Substitutions in a nanobody against ribosomal protein bS20

The target is the bacterial small ribosomal subunit protein bS20.

Target sequence: MANSKSAKKRIRQNRRRQERNRNQRSRLKTAIKDVGAAEDGEAAEQAFRRASSLLDRFSRRGLLHRNKAARKKAQLAKLVQEKGGDA

Starting nanobody, numbered sequentially rather than by an antibody scheme: EVQLAESGGGLVEPGGSLRLSCAASGRTIRYFALGWGRQAPGKQRELVATIYGVGYAEYVDSVKGRFTISRDNAKNTVYLQMNSLKPEDTAVYYCNASWRSGGGTVYESWGQGTQVTVSS

Predicted complex (target, then binder):
């Protein structure tokens, strides 16, 4: 009986954590998409700042390997370069 | 056309520091990737540090933690702070600029080079 309340608390805490992680992953996906969808270099820069911040946050929280975060930031920086080069 | 002019090379003892500068002229460099390559005697040129217009920097493993690249877009200048220098860092260091077109084509320019010698 005592373990039933403790077990229910753990389930609620795990569910909240899982939902927050899903929301943050969706925000990261959107931020990454926005860099590629930007119409010019300035818009791409703004989107890059949002995506880079989320990538760093995920890496610090262990939700993304630091090497994968670094590779994605490099990829996005190159996209900004391309969007600015058309100007 | 982009023209690149390096400065700051010299002779330094192992463990010492140097700061390289590169002035870019001819175009606004806001969206350029700027960088530093080096060529040791008998070796191919290698790009060792890159900084993108957004400020994100990349390094090869051999210089991570010792070299810091930075840029000042207002002065059209890129810098390489080199600390804890080793004899194997001896090379001619070249400034690099690259940019992309909307079709993904990469364009590139190199400077004339500045000699860095690390010797006891």
């Amino acid at each position: 009986m005592a373990n039933s309340k403790s077990a229910k608390k753990r389930i609620r805490q795990n569910r909240r954590r899982q939902e927050r992680n899903r929301n943050q992953r969706s925000r990261l996906k959107t931020a990454i998409k926005d860099v590629g969808a930007a119409e010019d270099g300035e818009a791409a820069e703004q989107a890059f700042r949002r995506a880079s911040s989320l990538l760093d946050r995920f890496s610090r929280r262990g939700l993304l390997h630091r090497n994968k975060a670094a590779r994605k930031k490099a990829q996005l920086a190159k996209l900004v370069q391309e969007k600015g080069g058309d100007a | 056309e982009v023209q690149l002019a390096e400065s700051g090379g010299g002779l330094v003892e192992p463990g010492g520091s140097l700061r390289l500068s590169c002035a870019a002229s001819g175009r606004t460099i806001r969206y350029f990737a700027l960088g530093w390559g080096r060529q040791a005697p008998g070796k191919q040129r290698e790009l060792v540090a890159t900084i993108y217009g957004v400020g994100y920097a990349e390094y090869v493993d051999s210089v991570k933690g010792r070299f810091t690249i930075s840029r000042d877009n207002a002065k059209n200048t890129v810098y390489l702070q080199m600390n804890s220098l080793k004899p194997e860092d001896t090379a001619v260091y070249y400034c690099n600029a690259s940019w992309r077109s909307g079709g993904g084509t990469v364009y590139e320019s190199w400077g004339q080079g500045t000699q860095v010698t690390v010797s006891s």

All structures and changes in binding described here are computer predictions, and none is a laboratory measurement.

The first trial makes Y52F in CDR2 with W99Y and G102S in CDR3, and predicted affinity falls. Phe52 rests against the target's Ala77 and Lys78 as the tyrosine did. Tyr99 lies on the target's Gln81 and Gly85, where tryptophan only grazed Gln81, and Ser102 hydrogen-bonds to the target's Asp86. These gains may be outweighed by losses nearby, since the binder's Arg100 lets go of Gln81 and its Tyr31 leaves Val80. The starting design remains the incumbent, the best so far.

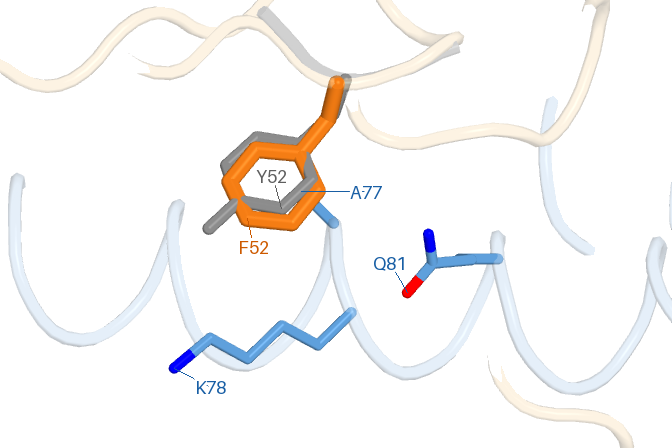
Y52F beside the target's Ala77, Lys78 and Gln81, with the old side chain in gray, the new one in orange and target residues in blue. These views use one predicted model apiece and draw its polar contacts as dashes; only those that persist from model to model count as bonds in the text.

Trial 2 combines Y31F in CDR1 with Y52F and G103S, leaving predicted binding essentially unchanged. Phe31 still covers the target's Gly41, Val80 and Gly84, but loses the tyrosine's contact with Glu45 and its hydrogen bond to the Glu42 backbone. Phe52 keeps its partners, and Ser103 finds none. The rings seem to matter more than their hydroxyls here. The incumbent stays.

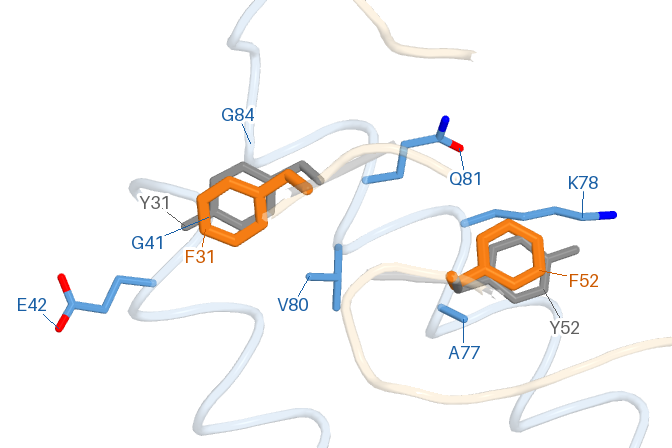
Y31F and Y52F near the target's Gly41, Glu42, Ala77, Lys78 and Val80.

With Y31E, Y56H and G102L in trial 3, predicted affinity falls sharply, and the set is dropped. No reliable binding arrangement emerges, so only the old contacts can guide us. Glu31 replaces a ring with a negative charge where the target presents Glu42 and Glu45, a plausible source of repulsion. His56 also replaces a CDR2 tyrosine that lay along the target's Lys73 and Ala74 and hydrogen-bonded to the Ala70 backbone.

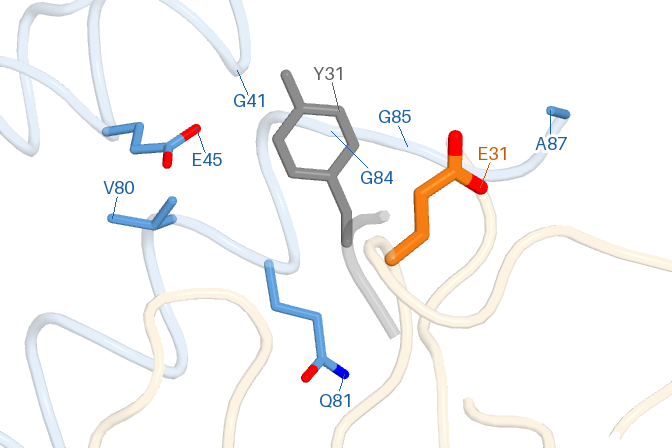
Y31E with the target's Gly41, Glu45, Val80 and Gly84.

Trial 4 makes W99M alone, and predicted binding is reduced. Methionine settles against the target's Gly85, and the binder's Ser101 gains a hydrogen bond to Asp86. However, Arg100 loses its hydrogen bond to the target's Gln81 and its packing against Glu82, while Tyr31 again leaves Val80. Both replacements of Trp99 coincide with a loosened Arg100, suggesting that the tryptophan supports the loop despite making little contact itself. It is retained.

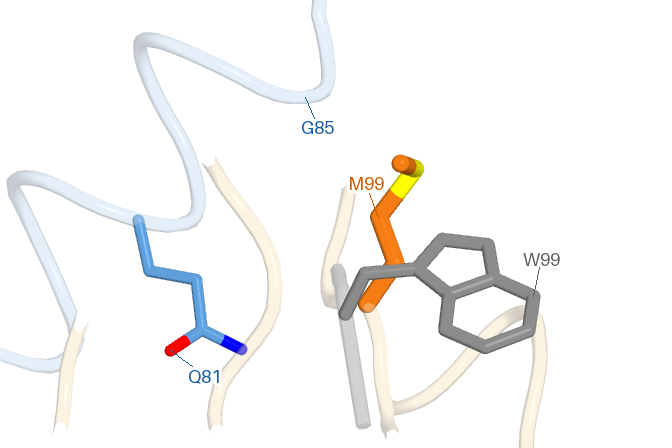
W99M beside the target's Gln81 and Gly85.

In trial 5, G102S is made alone, and predicted affinity rises. Glycine had no lasting contact, whereas serine hydrogen-bonds to the target's Asp86 through both backbone and side chain. A small hydroxyl donor suits an exposed carboxylate, and serine may also restrain this glycine-rich loop. Elsewhere, the binder's Tyr31 adds a hydrogen bond to Glu45 and a backbone one to Gln81, and Arg100 comes to lie against the target's Lys78. The same serine bonds appeared in trial 1, which points to its companions as the problem there. This design becomes the incumbent.

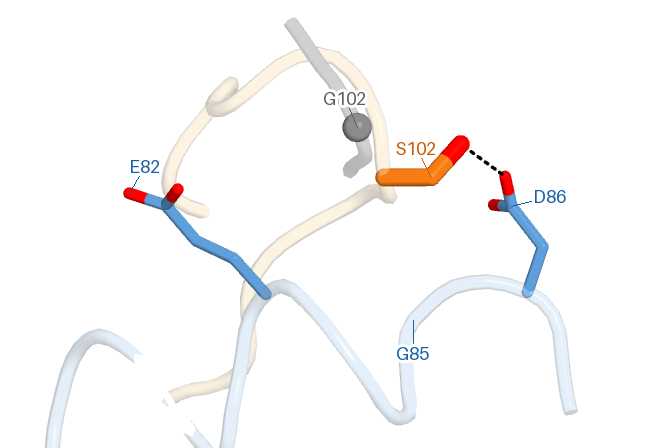
G102S with the target's Glu82, Gly85 and Asp86.

Trial 6 introduces Y56I, and predicted binding is greatly reduced. Isoleucine keeps contact with the target's Lys73 and Ala74 and reaches Phe48 and Ala77, but cannot make the hydrogen bond to the Ala70 backbone. The binder's Glu58 moves onto Ala74, while Tyr31 loses its backbone bond to Gln81 and Arg100 leaves Lys78. The new hydrophobic contacts look reasonable, so the size of the fall is hard to explain locally. The incumbent keeps Tyr56.

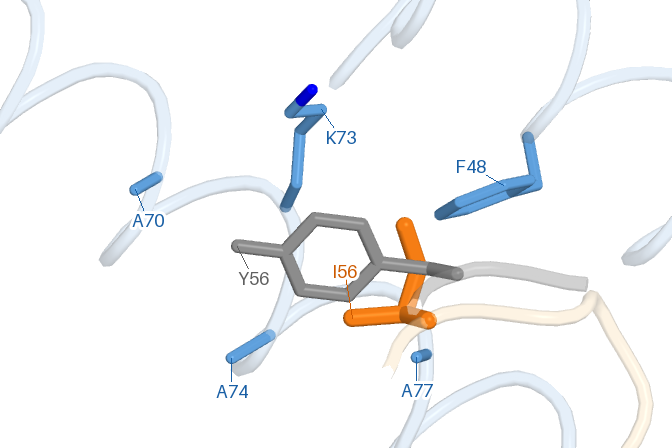
Y56I among the target's Phe48, Ala70, Lys73, Ala74 and Ala77.

Three CDR2 substitutions, Y52F, V54L and E58P, make up trial 7, and predicted affinity drops steeply. The nanobody can no longer be placed with confidence. Val54 had fitted against the target's Phe48, Ala77 and Val80, where a longer leucine may be crowded, and proline at 58 could distort the binder's backbone. Phe52 is a weaker suspect, given trial 2. None is kept.

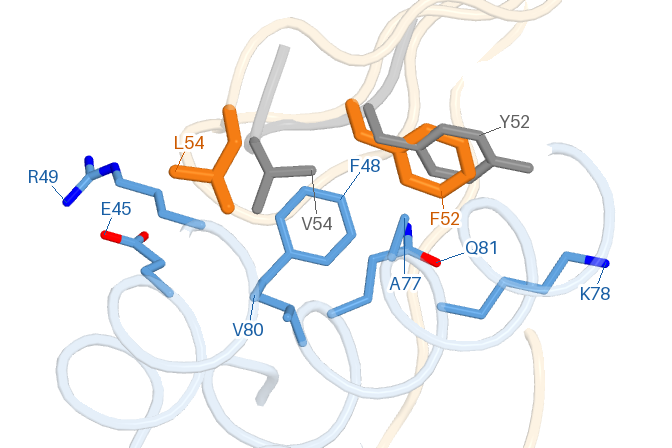
V54L and Y52F near the target's Phe48, Ala77, Lys78 and Val80.

Trial 8 brings F32E, S101G and G104V, with a large fall in predicted affinity. All three positions are marginal to the interface. Glu32 brushes the target's Gln81 as phenylalanine did, Gly101 retains only a faint touch on Asp86, and Val104 loses the glycine's slight contact with Glu82. The binder's Tyr31 gives up its hydrogen bonds to Glu45 and Gln81, so altered loop shape is a possible cause. The incumbent stands.

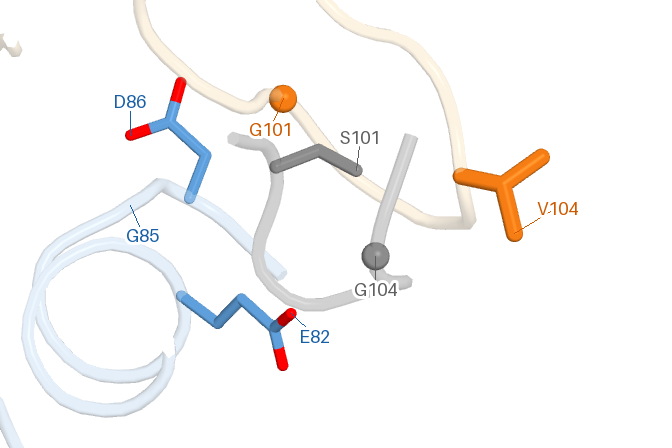
S101G and G104V with the target's Glu82, Gly85 and Asp86.

Predicted binding is much reduced by R30D, Y31N and S102Y in trial 9, which yields no dependable complex. In the incumbent, Arg30 forms salt bridges with the target's Glu42 and Glu45, and aspartate would turn that attraction into repulsion. Asparagine cannot cover the surface that Tyr31 does, and tyrosine is a bulky replacement for the serine at the target's Asp86. Any of these could contribute, and all are discarded.

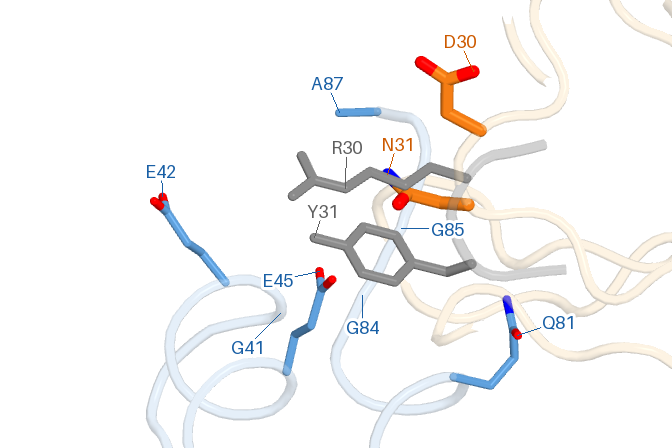
Y31N and R30D near the target's Gly41, Glu42, Glu45 and Gln81.

Trial 10 rewrites part of CDR3 with R100G, S101N and S102E. Predicted affinity falls a long way, and the binding arrangement becomes uncertain. Glycine removes an arginine that hydrogen-bonded to the target's Gln81 and formed a salt bridge with Glu82, while the binder's new Glu102 brings an acid to the position that engaged Asp86. A more negative loop probably suits this acidic stretch poorly. The incumbent is unchanged.

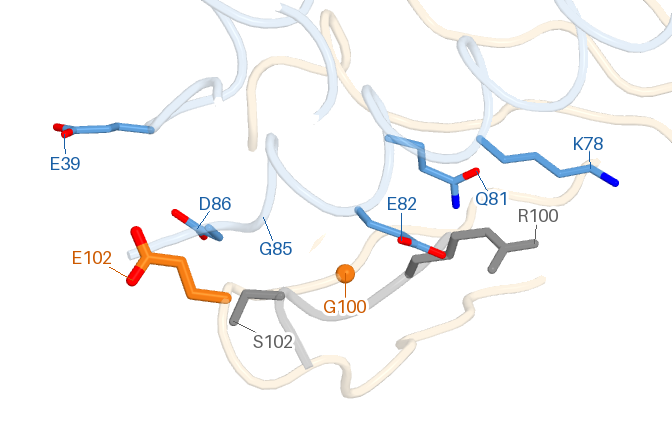
R100G and S102E with the target's Lys78, Gln81, Glu82 and Asp86.

For trial 11 the substitutions are R30L, Y31K and E58D, and predicted binding is strongly reduced. Leu30 loses the arginine's salt bridges. Lys31 forms its own with the target's Glu45 and keeps the backbone bond to Gln81, but abandons the ring's contacts with Gly41, Val80 and Gly84. Asp58 remains peripheral. The binder's Ala33 and Gly53 now engage Gln81 while Ser98 releases it. Moving the positive charge along CDR1 apparently cannot replace an arginine and a ring together, and the set is rejected.

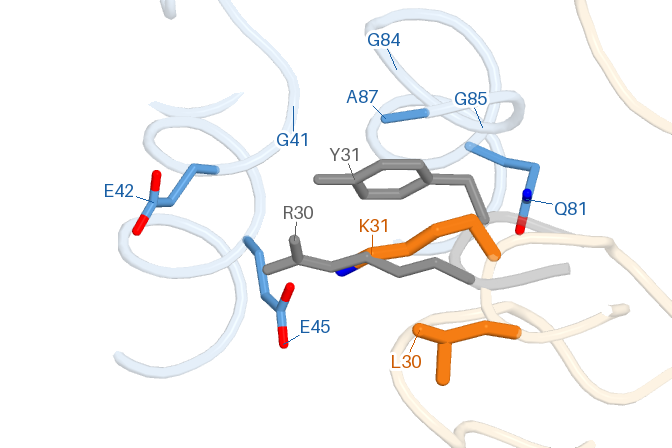
Y31K and R30L near the target's Gly41, Glu42, Glu45 and Gly84.

Trial 12 makes only V106Y in CDR3, and predicted affinity falls heavily. Neither side chain has a stable contact with the target, yet the binder's Tyr31 loses its hydrogen bonds to Glu45 and Gln81. The effect is presumably indirect, and the contacts do not reveal its route. Val106 stays.

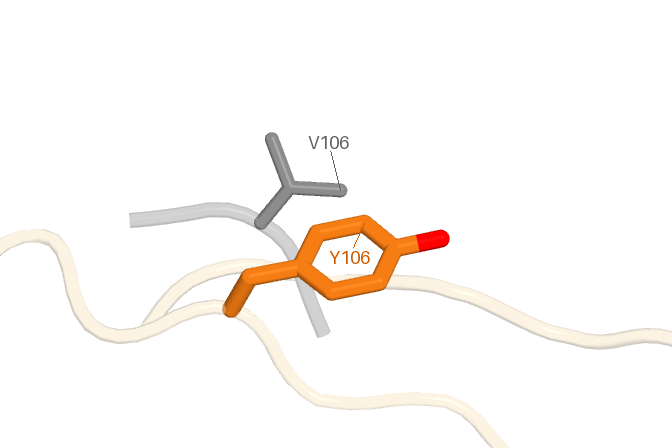
V106Y, with no target residue close enough to be drawn.

G53V, in CDR2, is trial 13, and it greatly reduces predicted binding. Glycine made no lasting contact, and valine only skims the target's Glu45, Val80 and Gln81. Meanwhile the binder's Tyr31 comes off Val80, and Arg100 loses its contact with Lys78 and its bond to Gln81. A side chain that branches so close to the backbone may be awkward here and displace its neighbours. The incumbent keeps glycine.

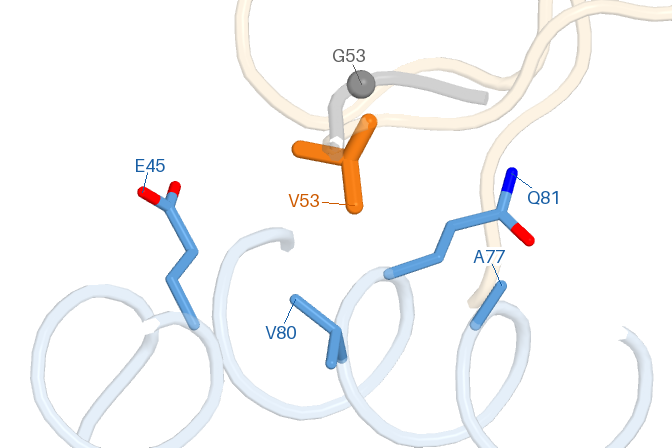
G53V beside the target's Glu45, Ala77, Val80 and Gln81.

Trial 14 makes A33L in CDR1, and the fall in predicted affinity is large. There is no trustworthy pose to inspect. Ala33 sits just within reach of the target's Gln81, a residue also engaged by the binder's Tyr31, Ser98 and Arg100, so leucine may be too big for the space. Alanine is retained.

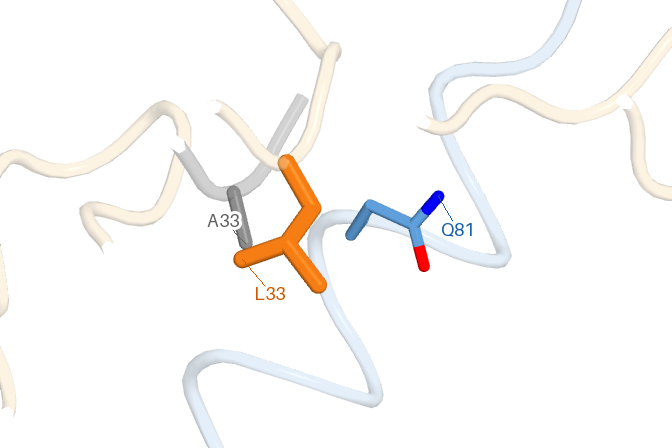
A33L next to the target's Gln81.

R27K, F32I and S102E come together in trial 15, and predicted binding is again much reduced. Lys27, like the arginine, has no steady partner, and Ile32 loses a faint contact with the target's Gln81. Glu102 merely grazes Asp86, without the serine's hydrogen bonds, as one might expect of two carboxylates. The binder's Tyr31 also loses its bonds to Glu45 and Gln81. The acid is a plausible culprit, though it is not isolated, and the incumbent holds.

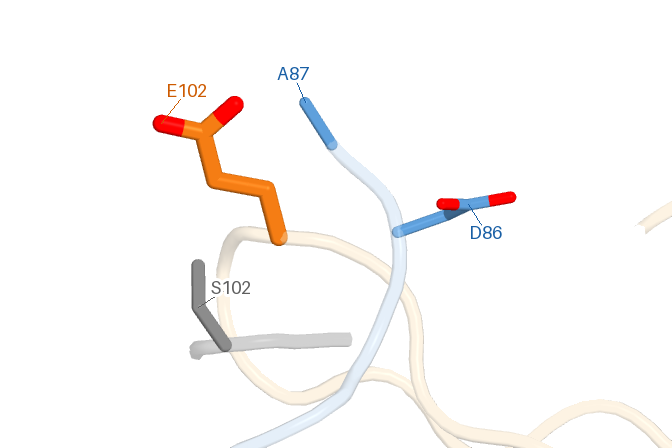
S102E near the target's Asp86 and Ala87, with the old binder laid onto the new pose.

Trial 16 combines Y52F, V54T and S101L, and predicted affinity falls markedly. Phe52 again preserves the tyrosine's contacts. Thr54 stays against the target's Phe48 and Val80 but loses Ala77, and Leu101 only brushes Gly85. The binder's Tyr31 loses Val80 and its hydrogen bonds to Glu45 and Gln81. Threonine has nearly the shape of valine, so its hydroxyl may be unwelcome on this hydrophobic patch, although Leu101 could share the blame. Nothing is carried forward.

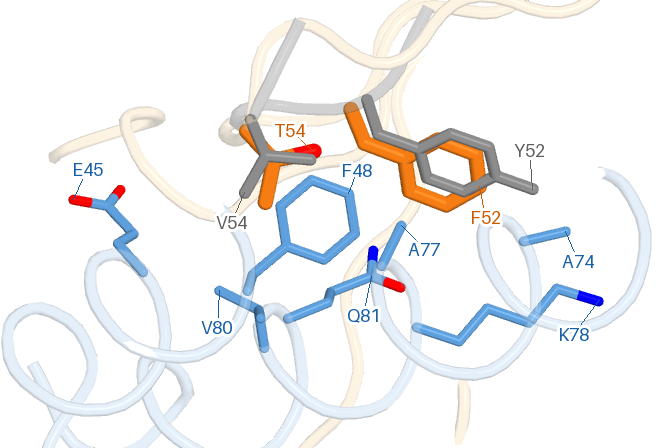
V54T and Y52F with the target's Phe48, Ala77, Lys78 and Val80.

In trial 17, R100G is made by itself, and predicted binding is greatly reduced. Arginine had lain along the target's Lys78, Gln81 and Glu82, with a hydrogen bond to Gln81 and a salt bridge to Glu82. Glycine leaves only glancing contacts with Gln81, Gly85 and Asp86, and the binder's Tyr31 detaches from Glu45. The long, charged side chain seems well worth its proximity to the positive Lys78, and its loss could alone account for trial 10. Arg100 stays.

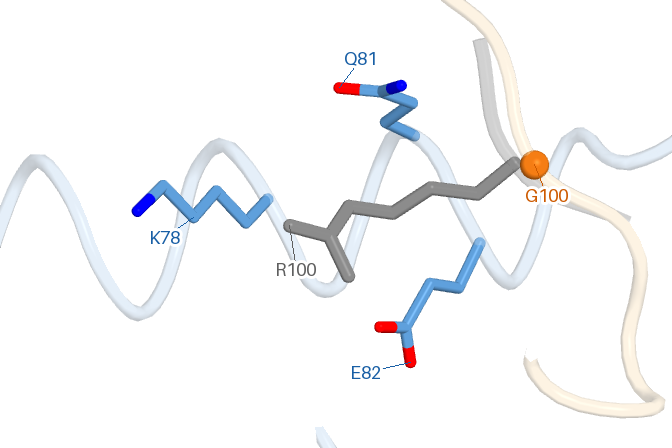
R100G beside the target's Lys78, Gln81 and Glu82.

Trial 18 makes F32A, Y56I and E108S, and predicted affinity rises. Ile56 trades the tyrosine's Ala70 hydrogen bond and Ala74 contact for packing against the target's Phe48 and Ala77, while keeping Lys73. Ala32 remains marginal at Gln81, and position 108 has no steady contact before or after. The binder even loses the Tyr31 backbone bond to Gln81, the Arg100 salt bridge to Glu82 and the Ser102 hydrogen bond to Asp86, so the contacts do not readily explain the gain. Since Y56I alone was costly, its value appears to depend on one or both companions. Ala32 may let the loops settle differently, or Ser108 may help by removing negative charge. All three pass into the new incumbent.

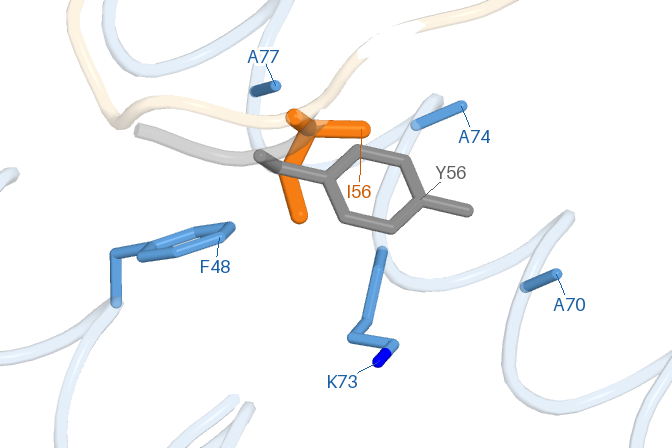
Y56I with the target's Phe48, Ala70, Lys73, Ala74 and Ala77.

Trial 19 introduces G53N, and predicted binding is about the same. Asparagine lightly touches the target's Glu45 and Val80 without disturbing other contacts. It adopts glycine-like backbone conformations more readily than valine, which may explain the contrast with trial 13, although the surrounding design also differs. The incumbent is kept.

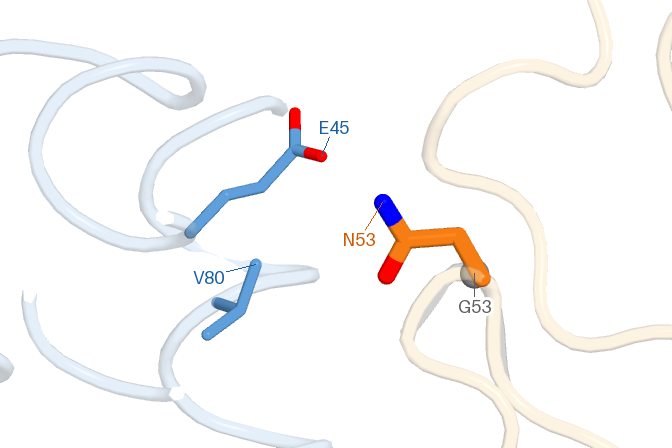
G53N beside the target's Glu45 and Val80.

The best design overall is that of trial 18, carrying F32A, Y56I, G102S and E108S. Its predicted affinity is far above that of the start, though the modelled interface is only moderately confident. In it, the binder's Arg27 also forms a salt bridge with the target's Asp86, Glu58 rests on Ala74, and the Gly104 backbone hydrogen-bonds to Glu82.

Final sequence: EVQLAESGGGLVEPGGSLRLSCAASGRTIRYAALGWGRQAPGKQRELVATIYGVGIAEYVDSVKGRFTISRDNAKNTVYLQMNSLKPEDTAVYYCNASWRSSGGTVYSSWGQGTQVTVSS

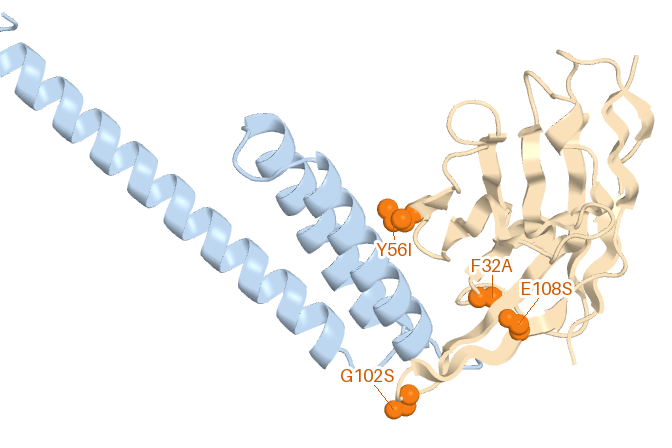
The whole final complex, with the target in pale blue, the binder in pale orange and side chains that differ from the start as orange spheres.

For this target, the predictions favor a binder that covers a hydrophobic helical surface and meets the surrounding acids with positive or hydrogen-bonding groups. In CDR1, that means arginine at 30 for the target's Glu45 and an aromatic ring at 31 over Gly41, Val80 and Gly84. In CDR2, they favor a ring at 52 against Ala77 and Lys78, and valine at 54 on Phe48, Ala77 and Val80. Isoleucine at 56 extends that packing, but is favored only in the design that also has Ala32 and Ser108. In CDR3, Arg100 and the Ser98 backbone hold the target's Gln81, and serine is preferred to glycine at 102, although its Asp86 bonds do not persist in the final model.

The predictions argue against removing Arg100 and against acids at binder positions 30, 31 and 102, though those acids were tried only in combinations. They also disfavor leucine at 33, valine at 53, methionine at 99 and tyrosine at 106, all positions where the original residue makes little or no contact and may instead support the shape of the binding loops.